Client: The target is a glutathione-dependent peroxiredoxin from unclassified Gammaproteobacteria, possibly just one domain of it. My binder is a helical miniprotein of 94 residues.

Target: MIQIGEKLPSAQLFKVGEKGIDELDSLEYVSNKKVVLVAVPGAFTPTCSFKQMPGFVDHADEILSKNVDEIICVAVTNPFVMKAWGKSLSVGEKITMLADGNGAFAKACDLELDLSVMGIGKVSSRYAIIIEDGTVTSFLDEGGGGFALSSAENILEKL

Starting binder: GFTEEEIRREIFEEAERNTFAGFAEAVADIDDEELRQRALDRARELRRDFRHAFDKNADGGLSFDEFDDLPASYVRRMRRLMERVEEEYDRRHS

Structure prediction before any mutation:
Amino acid sequence: MIQIGEKLPSAQLFKVGEKGIDELDSLEYVSNKKVVLVAVPGAFTPTCSFKQMPGFVDHADEILSKNVDEIICVAVTNPFVMKAWGKSLSVGEKITMLADGNGAFAKACDLELDLSVMGIGKVSSRYAIIIEDGTVTSFLDEGGGGFALSSAENILEKL
Amino acid sequence: GFTEEEIRREIFEEAERNTFAGFAEAVADIDDEELRQRALDRARELRRDFRHAFDKNADGGLSFDEFDDLPASYVRRMRRLMERVEEEYDRRHS
């Protein structure tokens, strides 16, 4: 469960690294850092790809200038898909693309969105958070797959 | 583990499905039935072109670098289509 003033839930996440697939723990990864994390329902979807993530790409330098060490995007899919999607968004080194490959992070956060009727399965709800040394300090929660609150602009207002 | 071909197919399938489904959802709220249907028809054409390009290049043996351009191109074309749909809507209803 995500709650302001509490530590980010600990769960397994993945990325493509120099030597194959790197496994990491979400809480450990964001400890000793200030991080903006954006969770999305799916890689390559138009809302994420056309509006939300381009907004974060366009504002990445400004976000990082506000003492943010890292911008993270997470989705329930495998790390190869996340890498390819990040390339399609031209994220470069400014946004880290993490895979919630087993859905463990979405489940630990109690932020699953069940899209089984669309043949997709359980994915993440859309949200954005600011994390300081593992503690959640802001939580912009869409409560599903909509896009009204979790923008780069709104994150900047909270930084 | 996965072969390179299996990895390419997983990436293709996720991009193909998710980009189209989200486009369809985005145009569902357009209050112009004719424009909405034309938008969907054009999006289906882009989806078929992407599938054809993937099938053609899969027979020829893509590197990861060569493959990465196909999903990005598809996403960009769908983004441009959405922009044109919005422009046409504004033209009709201004």

Where does it sit?

Consultant: Its first and third helices cover target loop residues Ala43 to Thr45 and Thr77, with neighbouring helical residues including Phe50, Phe80, Val81 and Lys87. Every structure and outcome here is a computed estimate, not a measurement. Swaps are always in the binder, and each candidate is compared with the parent sequence, the best design so far.

Client: What does Val75→Ile + Arg79→Tyr do?

Consultant: Predicted binding is about the same, so the parent sequence stays. Ile75 keeps valine's contact with target Phe44 and adds Ser49 and Phe50. Tyr79 stays against target Phe50, trading Pro54 for Pro46 and Lys51. The pose shifts and binder Ile11 and Asn18 lose some packing, perhaps cancelling the gains.

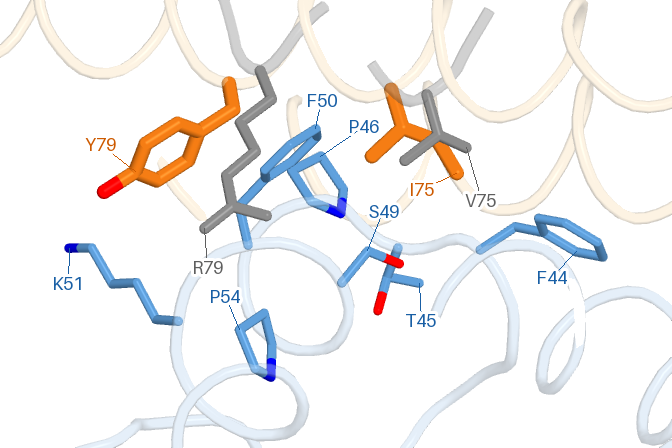
Val75→Ile + Arg79→Tyr near target Phe44, Phe50 and Lys51, with old side chains gray, new ones orange and target residues blue. Throughout, dashed lines are the polar contacts of just the one model drawn; a bond that most other predictions lack is treated as absent in the text.

Client: And Ala15→Val + Thr19→Ile?

Consultant: It is predicted to bind far worse. Binder Ala15 lies against target Phe44, and Thr19 hydrogen-bonds to that residue's backbone. The candidate cannot be placed reliably, so crowding by the branched replacements is only a guess.

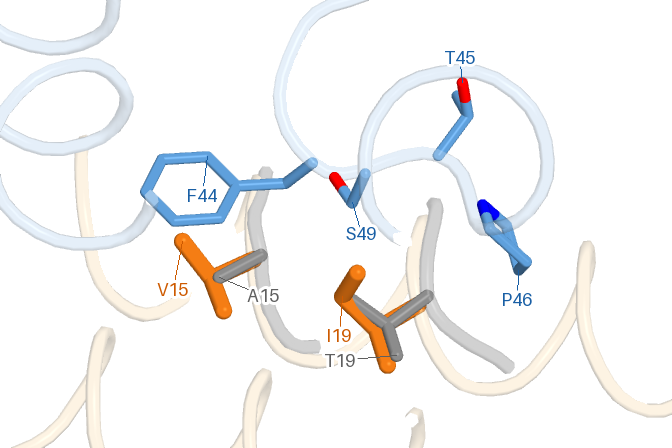
Ala15→Val + Thr19→Ile beside target Phe44, Thr45 and Pro46.

Client: What about Glu14→Asn alone?

Consultant: That is a poorer predicted binder, with an uncertain pose. Binder Glu14 hydrogen-bonds to target Thr77 and leans on Val81; the shorter asparagine may serve neither well.

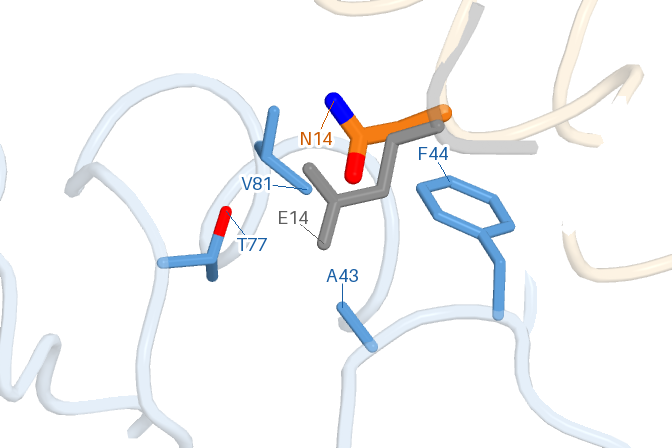
Glu14→Asn near target Thr77 and Val81.

Client: How about Glu14→Thr + Arg76→Asn?

Consultant: The score is essentially unchanged, and neither swap is kept. Thr14 loses the bond to target Thr77 but still meets Val81. Asn76 grazes target Ser88, where arginine had no steady contact. The hydrogen bond therefore seems dispensable here, and threonine's methyl may suit Val81 better than asparagine's amide.

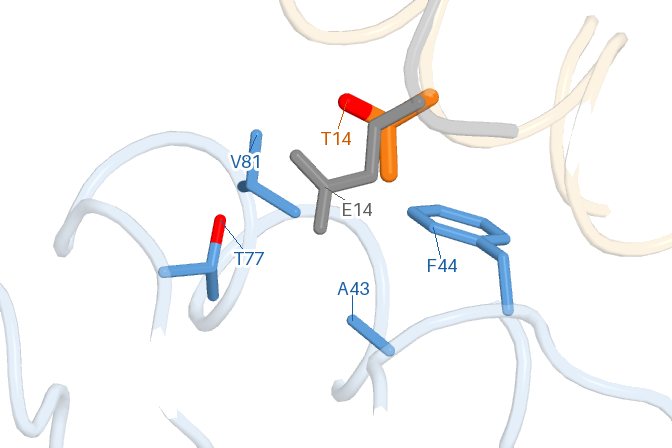
Glu14→Thr near target Thr77 and Val81.

Client: Next is Ile11→Phe + Met78→Gln.

Consultant: The pair is predicted to destabilize the complex greatly, leaving no dependable pose. Binder Ile11 nestles among target Phe80, Val81 and Ala84, while Met78 brushes Phe50. A ring might overfill the first spot, or an amide might suit the second poorly.

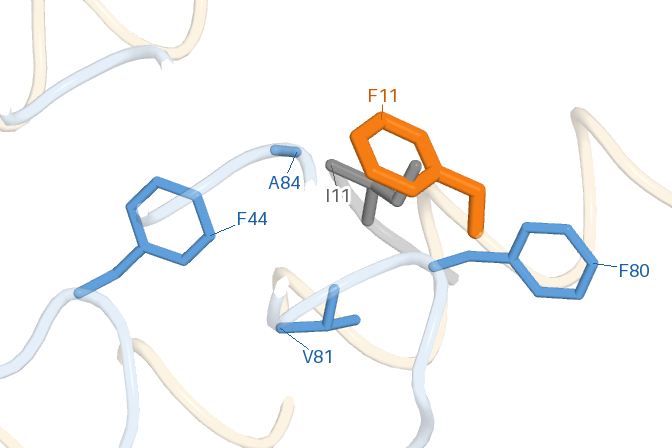
Ile11→Phe among target Phe80, Val81 and Ala84.

Client: And Ala15→Ile + Val75→Ala?

Consultant: This is inferior by the score, and its placement is unclear. Both original residues touch target Phe44, from different helices. Enlarging one and shrinking the other may spoil the fit around the ring.

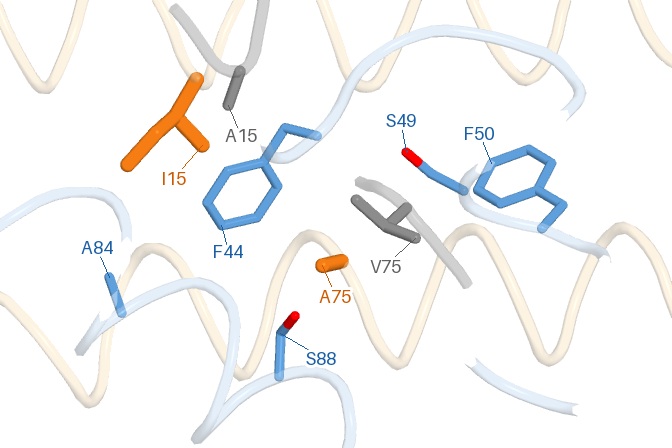
Ala15→Ile + Val75→Ala around target Phe44.

Client: What happens with Glu10→Met + Asp68→Glu?

Consultant: It is predicted to bind better and becomes the parent sequence. Binder Asp68 forms a salt bridge with target Lys87; the longer glutamate keeps it, pairs with Lys83 too and touches Ala84. Met10 adds a light contact with target Phe80 to glutamate's faint ones with Asn78 and Val81. Binder Asp65 also gains a backbone hydrogen bond to target Lys87. The extra charge pairing plausibly helps, though neither swap is isolated.

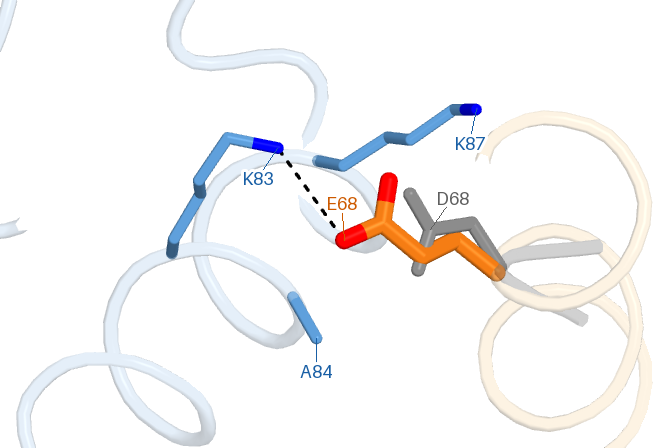
Asp68→Glu beside target Lys83, Ala84 and Lys87.

Client: What of Ala15→Lys + Arg79→Pro?

Consultant: Predicted binding is much worse, with no trustworthy pose. In the parent sequence, Ala15 meets target Phe44 and Arg79 meets Phe50. Lysine brings bulk and charge to a nonpolar contact, and proline tends to break helices, so either could be responsible.

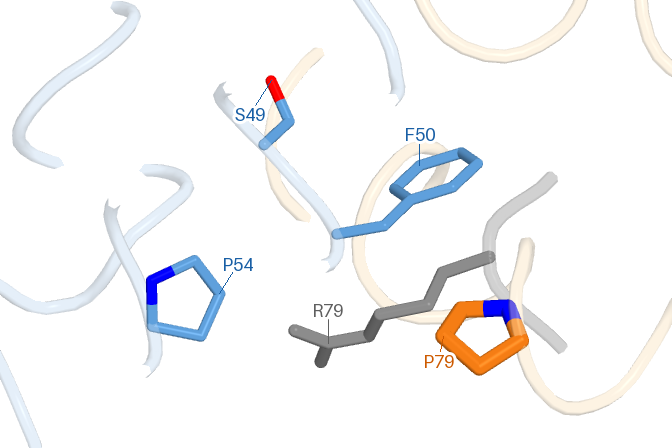
Arg79→Pro, laid onto the parent sequence's pose, near target Ser49, Phe50 and Pro54.

Client: Then Ile7→Phe + Met82→Ile?

Consultant: That is a far poorer predicted binder. Position 7 still touches target Phe80 and position 82 still touches Phe50, so the contacts don't explain the drop.

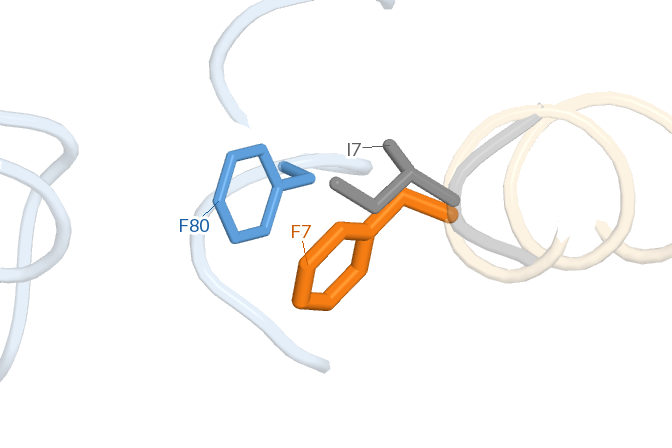
Ile7→Phe against target Phe80.

Client: How does Ala15→Lys + Pro71→Arg fare?

Consultant: It is predicted to bind far worse, and its position is unresolved. Binder Ala15 and Pro71 both lie against target Phe44. Long, positively charged replacements probably make poor neighbours for that ring.

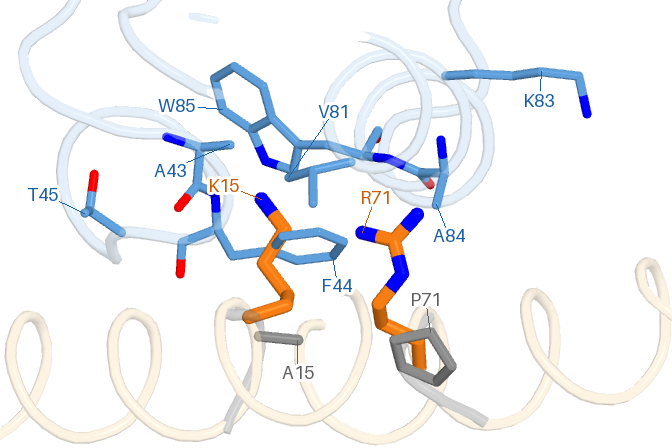
Ala15→Lys + Pro71→Arg, laid onto the parent sequence's pose, around target Phe44, Val81 and Ala84.

Client: And Met10→Ile + Asn18→Asp?

Consultant: By the score it is greatly inferior. Ile10 loses the light touch on target Phe80. Asp18 remains against target Phe44 and Thr45 but loses asparagine's hydrogen bond to the Ala43 backbone. Aspartate cannot donate to a backbone carbonyl as an amide can, which may account for part of the loss.

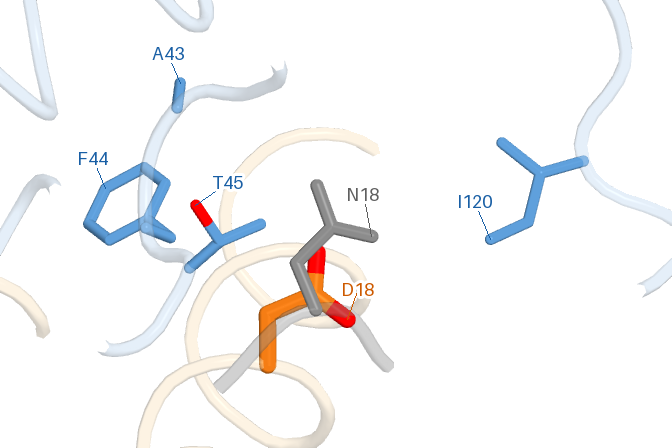
Asn18→Asp beside target Ala43, Phe44 and Thr45.

Client: What does Thr19→Leu do alone?

Consultant: It is predicted to stabilize the complex greatly, and the parent sequence takes it on. Threonine's side-chain hydrogen bond to the target Phe44 backbone goes, but the bond between the two backbones stays, and leucine reaches target Pro46 and Phe50. Binder Glu25 also meets target Met118. Covering nonpolar surface seems worth more than the lost bond. The earlier isoleucine here is branched nearer the backbone and came with Ala15→Val, so it is no direct comparison.

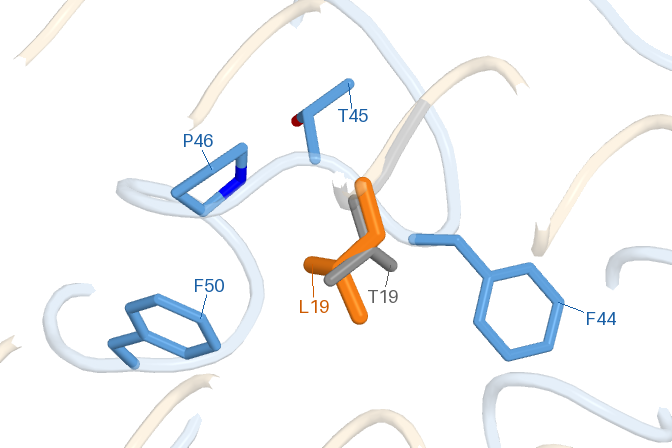
Thr19→Leu near target Phe44, Pro46 and Phe50.

Client: And Glu16→Met + Pro71→Val?

Consultant: This better predicted binder becomes the parent sequence. Position 16 has no steady target contact either way, and Val71 touches target Phe44 as proline did. Binder Leu19 actually loses its backbone bond and its contact with target Pro46, and Glu68 leaves target Ala84. The contacts don't account for the gain; removing proline might steady the third helix.

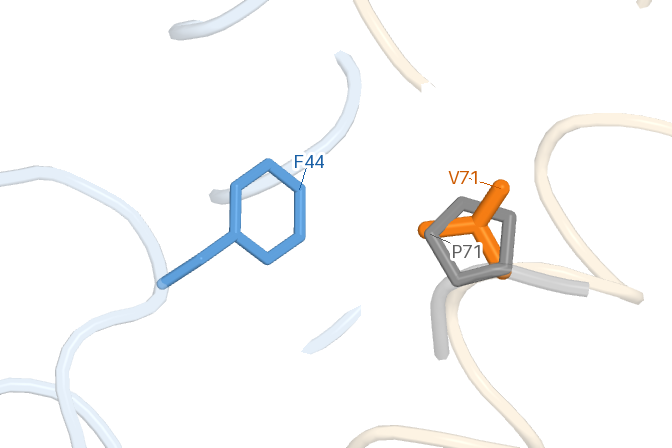
Pro71→Val against target Phe44.

Client: How about Met82→Phe + Glu83→Phe?

Consultant: Predicted binding hardly moves, so neither is adopted. Binder Phe82 adds target Pro46 and Lys51 to methionine's contact with Phe50, and binder Phe83 reaches that ring where glutamate had no steady contact. But binder Met78 leaves target Phe50 and Arg79 leaves Pro54, so the new rings may merely replace existing packing.

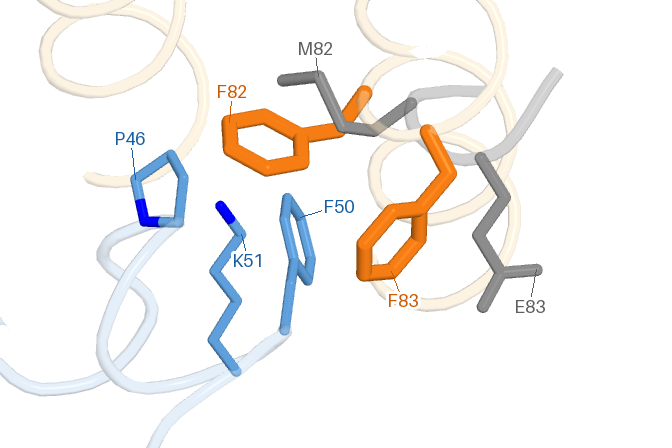
Met82→Phe + Glu83→Phe near target Pro46, Phe50 and Lys51.

Client: What about Ala15→Val + Leu46→Asn?

Consultant: It is predicted to bind worse. Val15 touches target Phe44 as alanine does, and binder position 46, in the second helix, has no steady target contact before or after. The contacts give no clear cause; valine may fit tightly, or losing leucine may weaken the binder's fold.

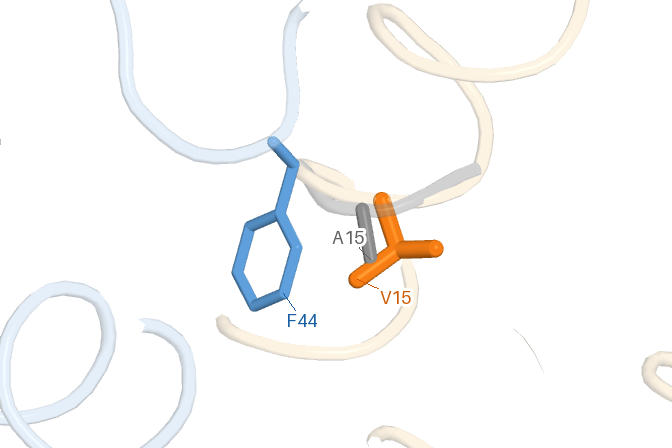
Ala15→Val against target Phe44.

Client: And Asn18→Thr + Val71→Ala?

Consultant: That makes a much poorer predicted binder. Thr18 loses the hydrogen bond to target Ala43 and only skims that loop, while Ala71 no longer reaches Phe44. Binder Leu19 regains target Pro46, but Glu14 loses its bond to target Thr77. Both shorter side chains appear to loosen the hold on the loop.

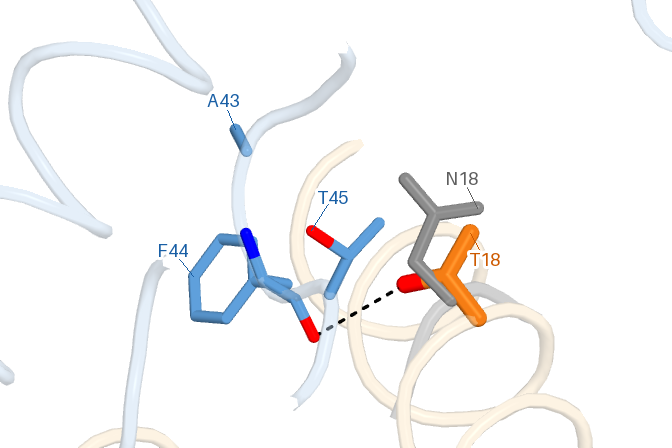
Asn18→Thr beside target Ala43, Phe44 and Thr45.

Client: What does Ala15→Asp + Glu68→Leu give?

Consultant: It is predicted to destabilize the complex severely, with no reliable placement. Aspartate puts charge where alanine meets target Phe44, and leucine cannot replace glutamate's salt bridges to target Lys83 and Lys87. Either could matter.

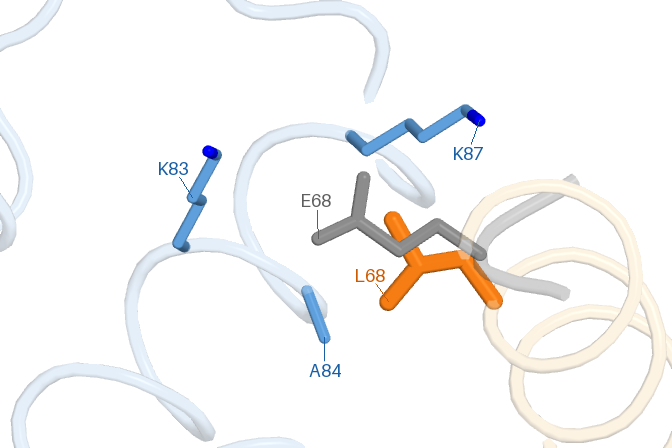
Glu68→Leu near target Lys83, Ala84 and Lys87.

Client: Which design comes out best?

Consultant: The one carrying Glu10→Met + Glu16→Met + Thr19→Leu + Asp68→Glu + Pro71→Val. It is predicted to bind far better than the start, with a confidently modelled interface.

Final binder: GFTEEEIRRMIFEEAMRNLFAGFAEAVADIDDEELRQRALDRARELRRDFRHAFDKNADGGLSFDEFEDLVASYVRRMRRLMERVEEEYDRRHS

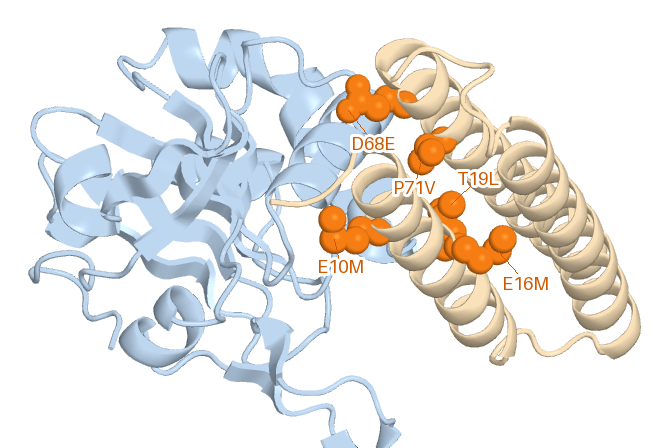
The whole final complex, with the target pale blue, the binder pale orange and side chains that differ from the start as orange spheres.

Client: So what does this target want from a binder?

Consultant: The predictions favor a close nonpolar fit around target Phe44, supplied by binder Ala15, Leu19, Val71 and Val75. Leucine at 19 is the clearest single gain and also covers target Phe50, alongside binder Met78, Arg79 and Met82. Binder Ile7, Met10 and Ile11 cover the patch around target Phe80.

Among polar contacts, they favor an amide at binder position 18 for the target Ala43 backbone, and glutamate at 68 for target Lys83 and Lys87. Binder Asp69 and Glu86 add salt bridges to target Lys87 and Lys51. Position 14 seems to need contact with target Val81 more than its hydrogen bond, and asparagine is disfavored there.

They argue against bulk or charge at binder position 15, aspartate or threonine at 18, rings at 7 or 11, proline at 79 and losing the acid at 68, though each of those swaps comes paired with another. Extra aromatic bulk around target Phe50 brings no predicted gain.